# Tuning a minibinder against a ROK family protein from Cytophagales

A lone phenylalanine is the only aromatic residue at this site on the target, a ROK family protein from Cytophagales (possibly one domain of it). Around it lie alanine-rich helical surfaces and an acidic loop.

Target sequence: MEELRAAAEAVRQQLNVPAFDEAAVQILAEFIEKQRHDIGDADKVNVVSALGSFLGECIIRAFGGCWIHNEAGVVGIQLGAHTFVRPFEHVDRQLTHGLAESVSGFYQSVPSRLTAQPARRLTWIPLPLPTTARRPLTR

Starting 77-residue minibinder: SKKRWHFFLVGDKETGNVVAVFGRFTEKEAKELKRRIREIMEKYKNDPKKIAEELDKLKAKYPDDKASLVFWYKKNQ

The two are predicted to dock like this:
Amino acid sequence: MEELRAAAEAVRQQLNVPAFDEAAVQILAEFIEKQRHDIGDADKVNVVSALGSFLGECIIRAFGGCWIHNEAGVVGIQLGAHTFVRPFEHVDRQLTHGLAESVSGFYQSVPSRLTAQPARRLTWIPLPLPTTARRPLTR
Amino acid sequence: SKKRWHFFLVGDKETGNVVAVFGRFTEKEAKELKRRIREIMEKYKNDPKKIAEELDKLKAKYPDDKASLVFWYKKNQ
Repeated sequence: MEELRAAAEAVRQQLNVPAFDEAAVQILAEFIEKQRHDIGDADKVNVVSALGSFLGECIIRAFGGCWIHNEAGVVGIQLGAHTFVRPFEHVDRQLTHGLAESVSGFYQSVPSRLTAQPARRLTWIPLPLPTTARRPLTR
Repeated sequence: SKKRWHFFLVGDKETGNVVAVFGRFTEKEAKELKRRIREIMEKYKNDPKKIAEELDKLKAKYPDDKASLVFWYKKNQ
């Protein structure tokens, strides 16, 4: 927890942004695009950790949630009851593929992810059998 | 020698102190910076104000656009 906050703050200072907001995520996306060819394979894991911690802080400040390890041991942010996002993965995607996979696009998609399926998942899941469908034979 | 983006943490689990560094360095600069930070944190491990002062002196050797030296420790929580 303290490490994630320290990493996010180090990135904030390096990017020279005053807050962890949407404007900061845009600057992060521009930074990644300008620098991604100047990050060697040996340093990529550590740089992803730093930039993902920053992106994660921006997400928490805007949308709430908390850092967790999920059941598979993956570090990410739980948003509400059903949404788990992976800031480190999204940084890695932009480092690899460029602006087609931008962290800004991911950030802007978070509201849709929060509302995407609350009622539709409940409606799409086959209705549980009514209690009468579980008719015990009383005899 | 070639400068690259480096990120590293120097932590002390006994005190909860953590220093984060993100910036462009040669490998030699990054190794020396990491060593100096460890020395400062160990020498003054029970004096977070002194650690912060020494890290500020160390940061002053790097222009603002080259390094982010962040000293993070458990605040009174």

All structures and binding effects here are computed, not measured. Each design makes substitutions in the best binder so far, called the reference, and is compared with it.

## Design 1: F22E

Binder F22, on strand 2, nestles among target V11, Q14, F31 and L51, with a backbone hydrogen bond to Q14. Glutamate here is predicted to diminish binding sharply. No reliable pose emerges, probably because a charge is costly to bury in this greasy patch.

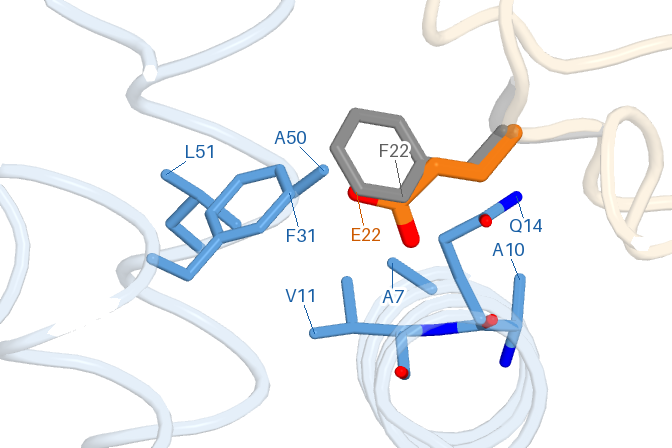
F22E overlaid on the reference pose near target V11, Q14, F31 and L51, with the old side chain gray, the new one orange and target residues blue. These views use one predicted model apiece and draw its polar contacts as dashes; the description keeps to bonds found in a majority of the models.

## Design 2: F22M and D65L

Methionine replaces the same ring, while leucine replaces binder loop residue D65, which grazes target Q14. The result is a far poorer predicted binder, with no dependable placement. Methionine may lack the ring's shape, though D65L could also contribute.

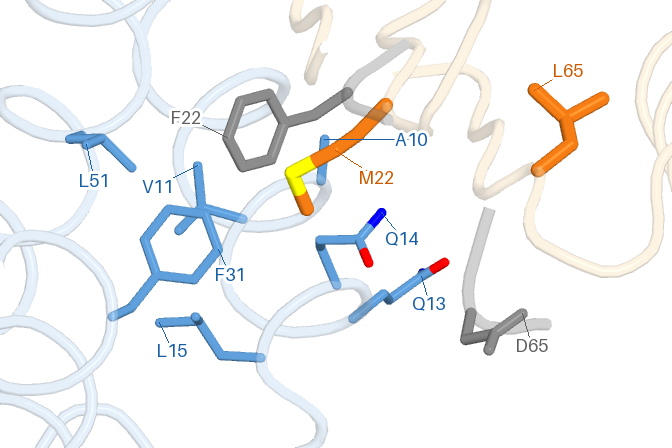
F22M and D65L overlaid on the reference pose, with target V11, Q14, F31 and L51.

## Design 3: F7D and K66S

Binder F7, on strand 1, lies against target A7, N46 and A50, and binder loop residue K66 brushes target Q14. The pair is predicted to be strongly deleterious. The complex is uncertain, but aspartate seems a poor cover for two alanines.

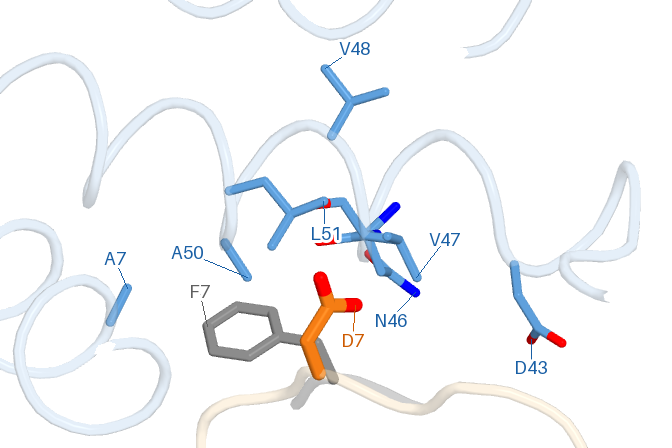
F7D overlaid on the reference pose, with target A7, N46 and A50.

## Design 4: A20W and E27K

Binder A20, on strand 2, touches target A6, while binder E27, on helix 1, sits near the like-charged target D43. Together the substitutions are computed to be highly unfavorable. No convincing pose remains, so crowding by tryptophan may outweigh any relief of repulsion.

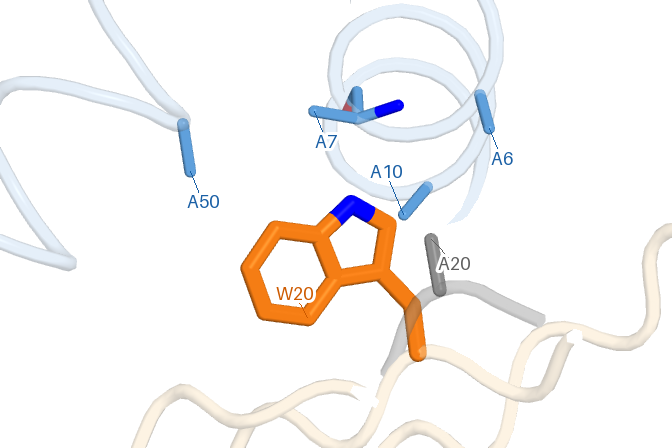
A20W beside target A6, A7, A10 and A50.

## Design 5: F22P

Proline takes the place of the binder ring facing target V11, Q14, F31 and L51. Predicted binding falls steeply, and the binder finds no clear position. Proline lacks both an aromatic surface and a backbone NH, so packing and strand geometry probably both suffer.

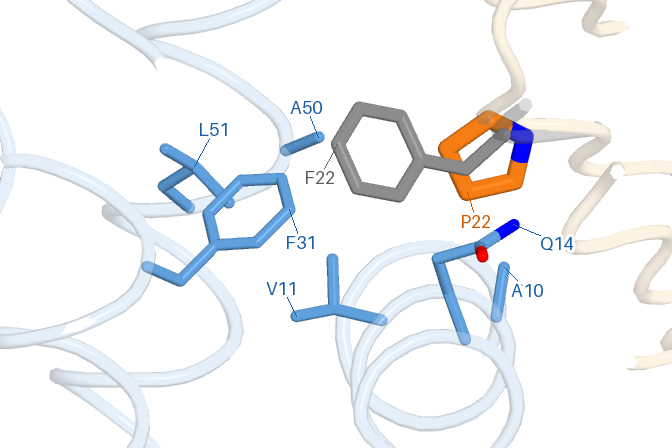
F22P overlaid on the reference pose, with target V11, Q14, F31 and L51.

## Design 6: F71Y

Binder F71, on strand 3, makes no lasting target contact. The tyrosine version is a better predicted binder and becomes the reference. Y71 makes none either, so contacts do not explain the gain.

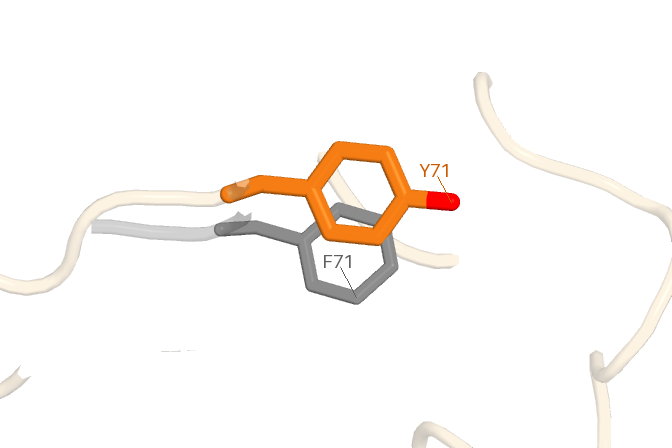
F71Y, with no target residue close enough to draw.

## Design 7: G11A, K59I and W72E

Binder G11, on strand 1, has no regular partner, and K59, on helix 2, hydrogen bonds to target Q13. Binder W72, on strand 3, covers target E2, R5 and A6. The trio is predicted to boost binding and is carried forward.

E72 forms a salt bridge with target R5 and still touches A6, which binder V70 now also reaches. A11 grazes target E3, and I59 loses the hydrogen bond. The charge pair may help, but no substitution is tested alone.

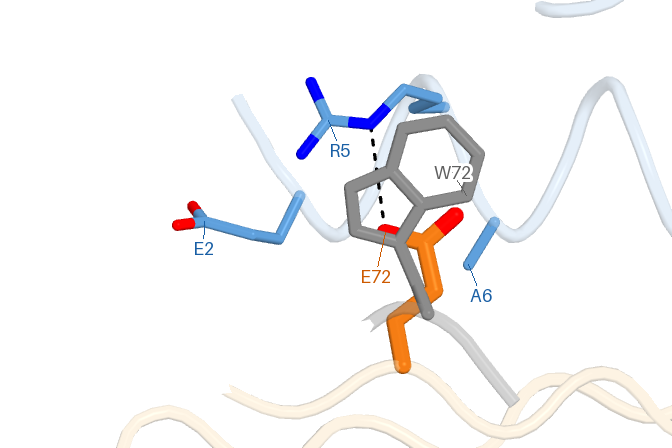
W72E beside target E2, R5 and A6.

## Design 8: S68V

Binder S68, on strand 3, sits against target A10 and Q14 and hydrogen bonds to their backbone. Valine is predicted to be deleterious. It touches target A10, Q13 and Q14 but has no hydroxyl for those bonds, the likely cost. Binder V70 and E72 also lose target A6.

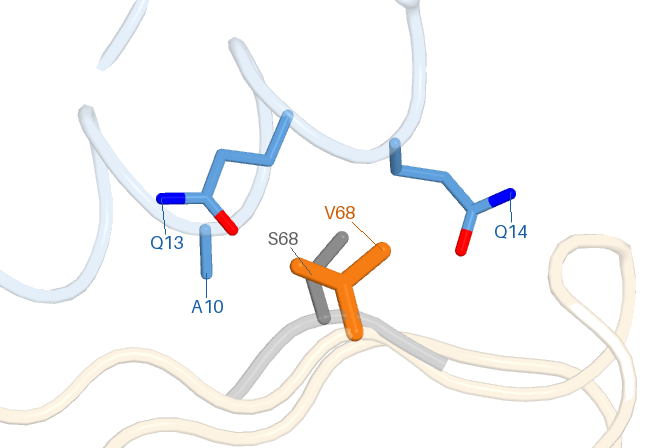
S68V beside target A10, Q13 and Q14.

## Design 9: A20W, R24H and S68W

Two small binder residues become tryptophans: A20, facing target A6, and S68, facing target A10 and Q14. Histidine replaces strand 2's R24, which pairs with target D38. This is a much poorer predicted binder, lacking a trustworthy pose. The added bulk plausibly holds the sheet off the helix, and the salt bridge may be missed too.

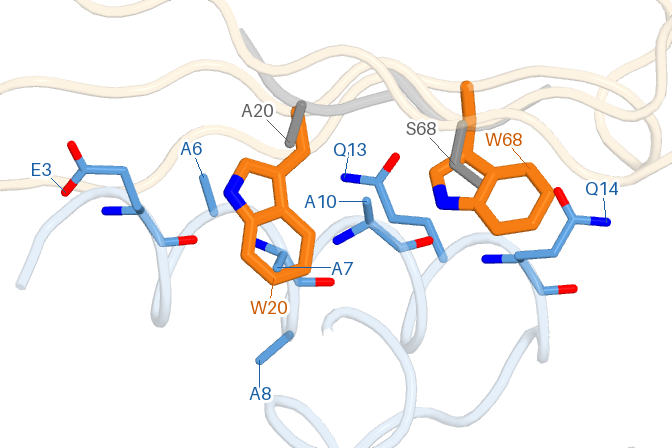
S68W and A20W overlaid on the reference pose, with target A6, A10, Q13 and Q14.

## Design 10: S68I

Isoleucine removes the binder hydroxyl bonded to target A10 and Q14. The substitution is computed to be very unfavorable. Unlike valine alone, it yields no credible complex, suggesting that its longer branched shape compounds the loss of hydrogen bonds.

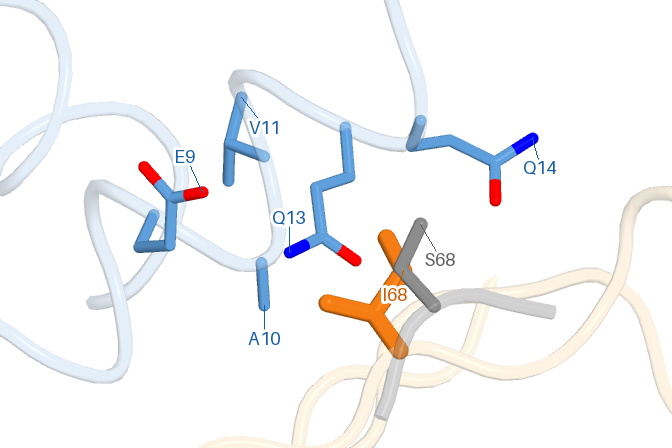
S68I overlaid on the reference pose, with target A10, Q13 and Q14.

## Design 11: A20Y, F22I and K66S

In the reference, A20 meets target A6, F22 fills the patch around target F31, and K66 has a backbone hydrogen bond with target Q14. Changing all three is predicted to diminish binding greatly.

Y20 spreads over target A6, A7, A10 and A50, but I22 falls short of target F31 and L51, and S66 disengages. Extra alanine contacts apparently cannot make up for those losses.

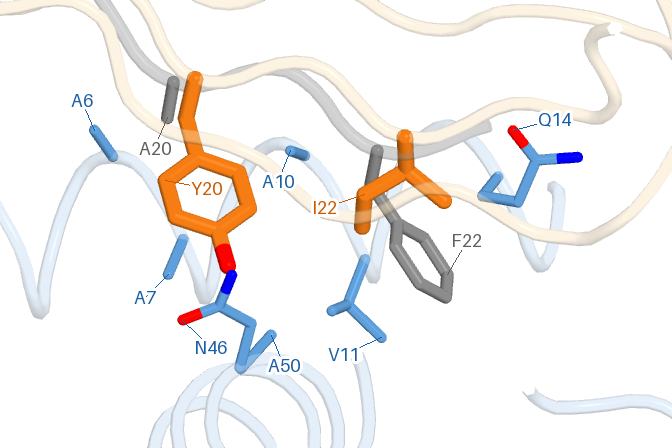
F22I and A20Y beside target A6, A10, V11, Q14 and A50.

## Design 12: R4K and F7L

Binder R4, on strand 1, skims the target's acidic loop, and F7 rests on target A7, N46 and A50. Predicted binding is far poorer with this pair. K4 meets target D43, and L7 touches target A7, S49 and A50. Binder W5, F22 and R24 lose target I39, F31 and D38, respectively, suggesting a shift across the interface.

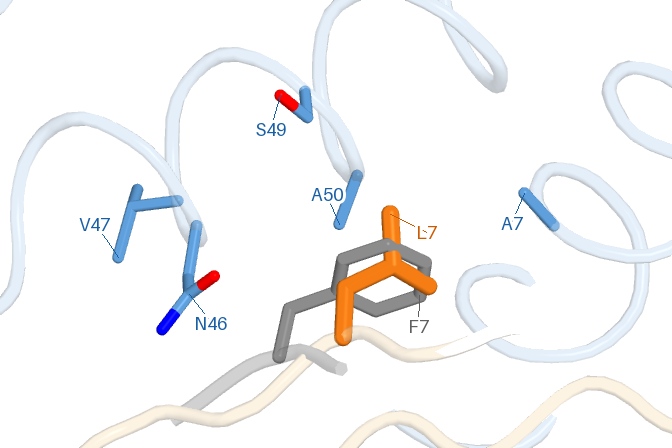
F7L beside target A7, N46, S49 and A50.

## Design 13: S68H

Histidine replaces the binder serine bonded to target A10 and Q14. This design is a poorer predicted binder. H68 leans on target Q13 and Q14 without the hydrogen bonds, a loss that a salt bridge from binder R4 to target D43 seemingly cannot offset.

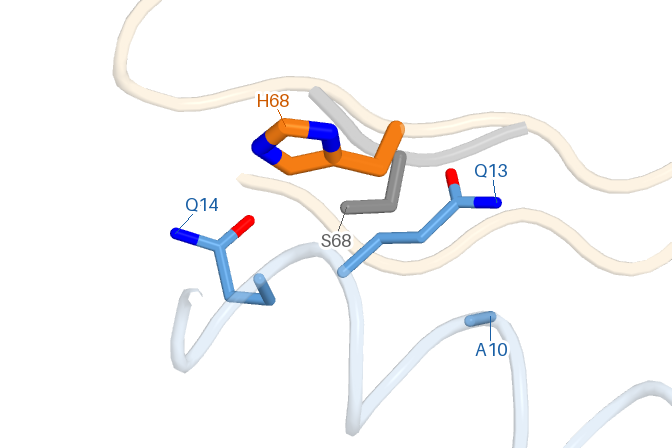
S68H beside target A10, Q13 and Q14.

## Design 14: F7Y

A single hydroxyl is added to the binder ring lying on target A7, N46 and A50. It is predicted to be severely deleterious, leaving the pose unresolved. The pocket may offer neither room nor a partner for a polar tip.

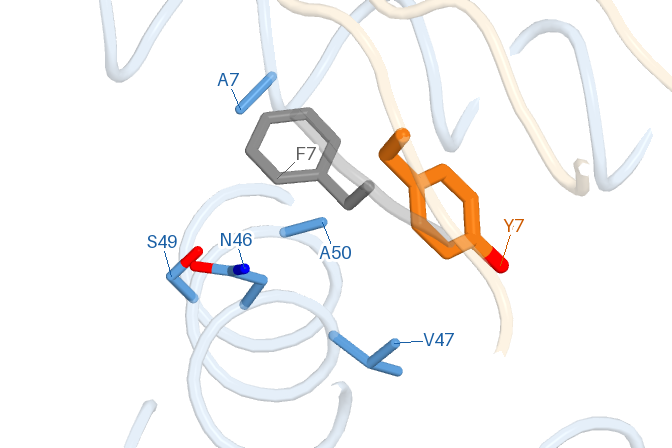
F7Y overlaid on the reference pose, with target A7, N46, V47 and A50.

## Design 15: F7M and L69K

Methionine enters that same pocket, and lysine replaces binder L69, on strand 3, which lightly touches target Q13. The combination is computed to be strongly unfavorable. M7 keeps the ring's three partners and K69 stays peripheral, while binder R24 loses target D38 and binder V18 loses target E3. The contacts do not show which substitution is responsible.

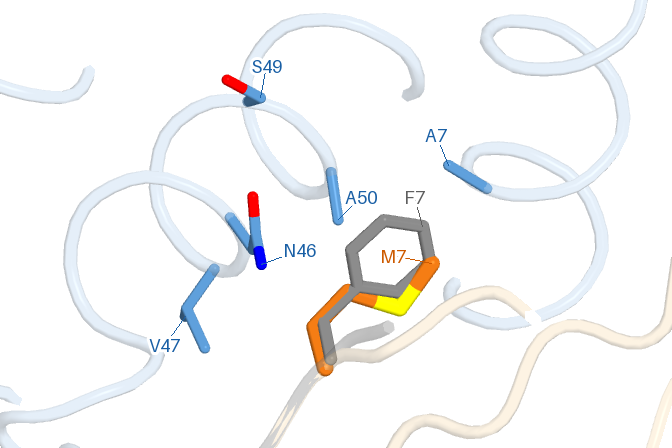
F7M beside target A7, N46 and A50.

## Design 16: A67S and S68V

Binder loop residue A67 just reaches target Q14, and S68 bonds to the target backbone. Replacing both is predicted to diminish binding heavily, and no firm pose results. The drop exceeds that of S68V alone, so A67S probably adds to the damage.

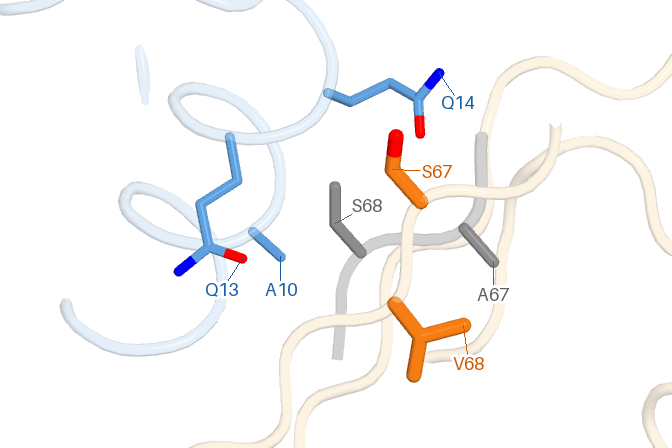
S68V and A67S overlaid on the reference pose, with target A10, Q13 and Q14.

## Design 17: R36K and D65S

Neither binder R36, on helix 1, nor D65 consistently touches the target in the reference. The pair is predicted to be beneficial, and this design becomes the reference. Both new residues stay off the interface. Binder K2 gains a salt bridge with target D38 and binder R4 reaches target G40, while E72 loses its bridge to target R5. The benefit is presumably indirect.

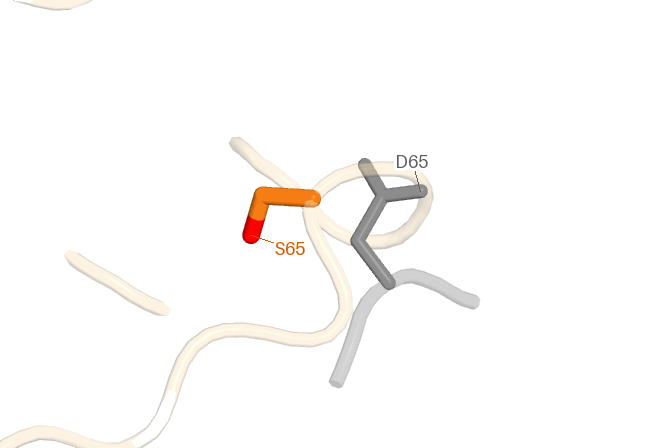
D65S, with no target residue close enough to draw.

## Design 18: W5S, G23Y and V70W

Binder W5, on strand 1, lies across target Q14, F31, Q35 and I39, hydrogen bonds to Q35, and pairs its backbone with that of D38 and G40. Binder G23 grazes target Q14, and V70 covers target A6, E9 and A10.

The redesign is a far poorer predicted binder with no settled pose. Losing the indole and crowding the helix are both plausible causes.

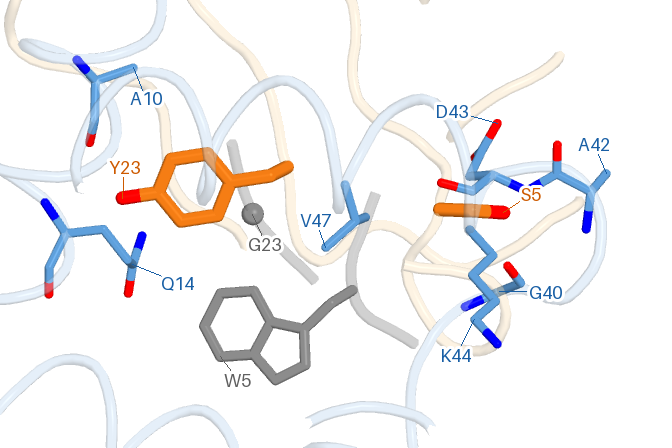
W5S and G23Y overlaid on the reference pose, with target Q14, G40, D43 and V47.

## Design 19: R24Y and K66M

Binder R24 pairs with target D38, and K66 has its backbone bond with target Q14. These substitutions are predicted to be highly deleterious. M66 keeps that bond, but Y24 disengages and binder K2 also loses target D38. Lost charge pairing is the likelier cause, though it is not isolated.

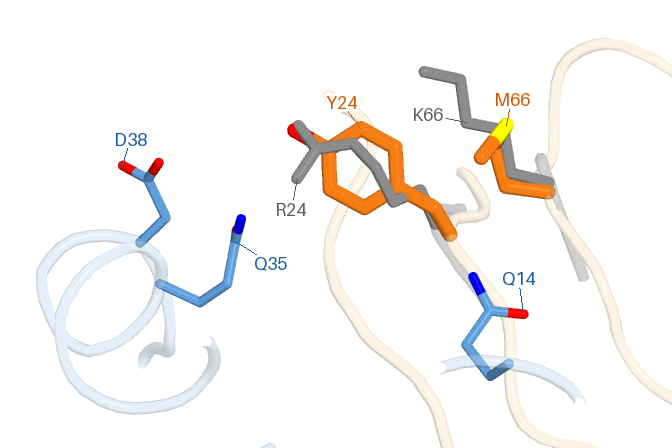
K66M and R24Y beside target Q14, Q35 and D38.

## What this target wants

Design 17 is the best overall and a far better predicted binder than the start. It carries G11A, R36K, K59I, D65S, F71Y and W72E, and its interface is modelled with confidence.

Final sequence: SKKRWHFFLVADKETGNVVAVFGRFTEKEAKELKRKIREIMEKYKNDPKKIAEELDKLIAKYPDSKASLVYEYKKNQ

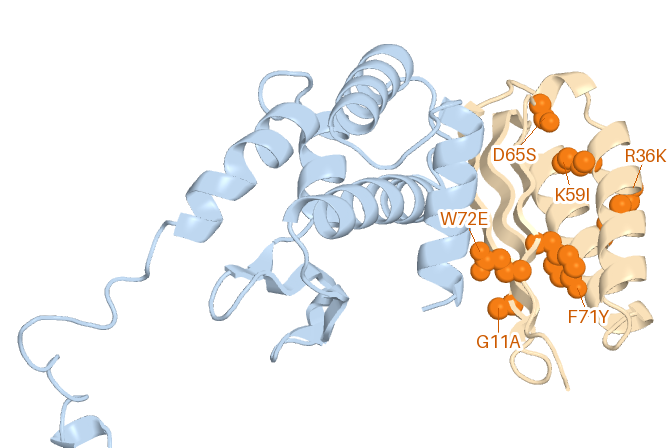
The final complex, with the target pale blue, the binder pale orange and side chains that differ from the start as orange spheres.

The predictions favor an aromatic core on the binder's sheet: F22 against target V11, F31 and L51, F7 against target A7, N46 and A50, and W5 between target F31 and the loop. Every design that replaces one fares much worse, although W5 is never changed alone.

Along the target helix carrying A6 and A10, they favor compact binder residues: A20, V70 and, with the most direct evidence, S68 and its hydroxyl. At the rim, they favor positive charge from binder R24 and K2 facing target D38, while position 72 accepts glutamate.

The changes to avoid, by these predictions, are polar or non-aromatic replacements for the two phenylalanines, larger side chains against the alanine-rich helix, and loss of the charge opposite target D38.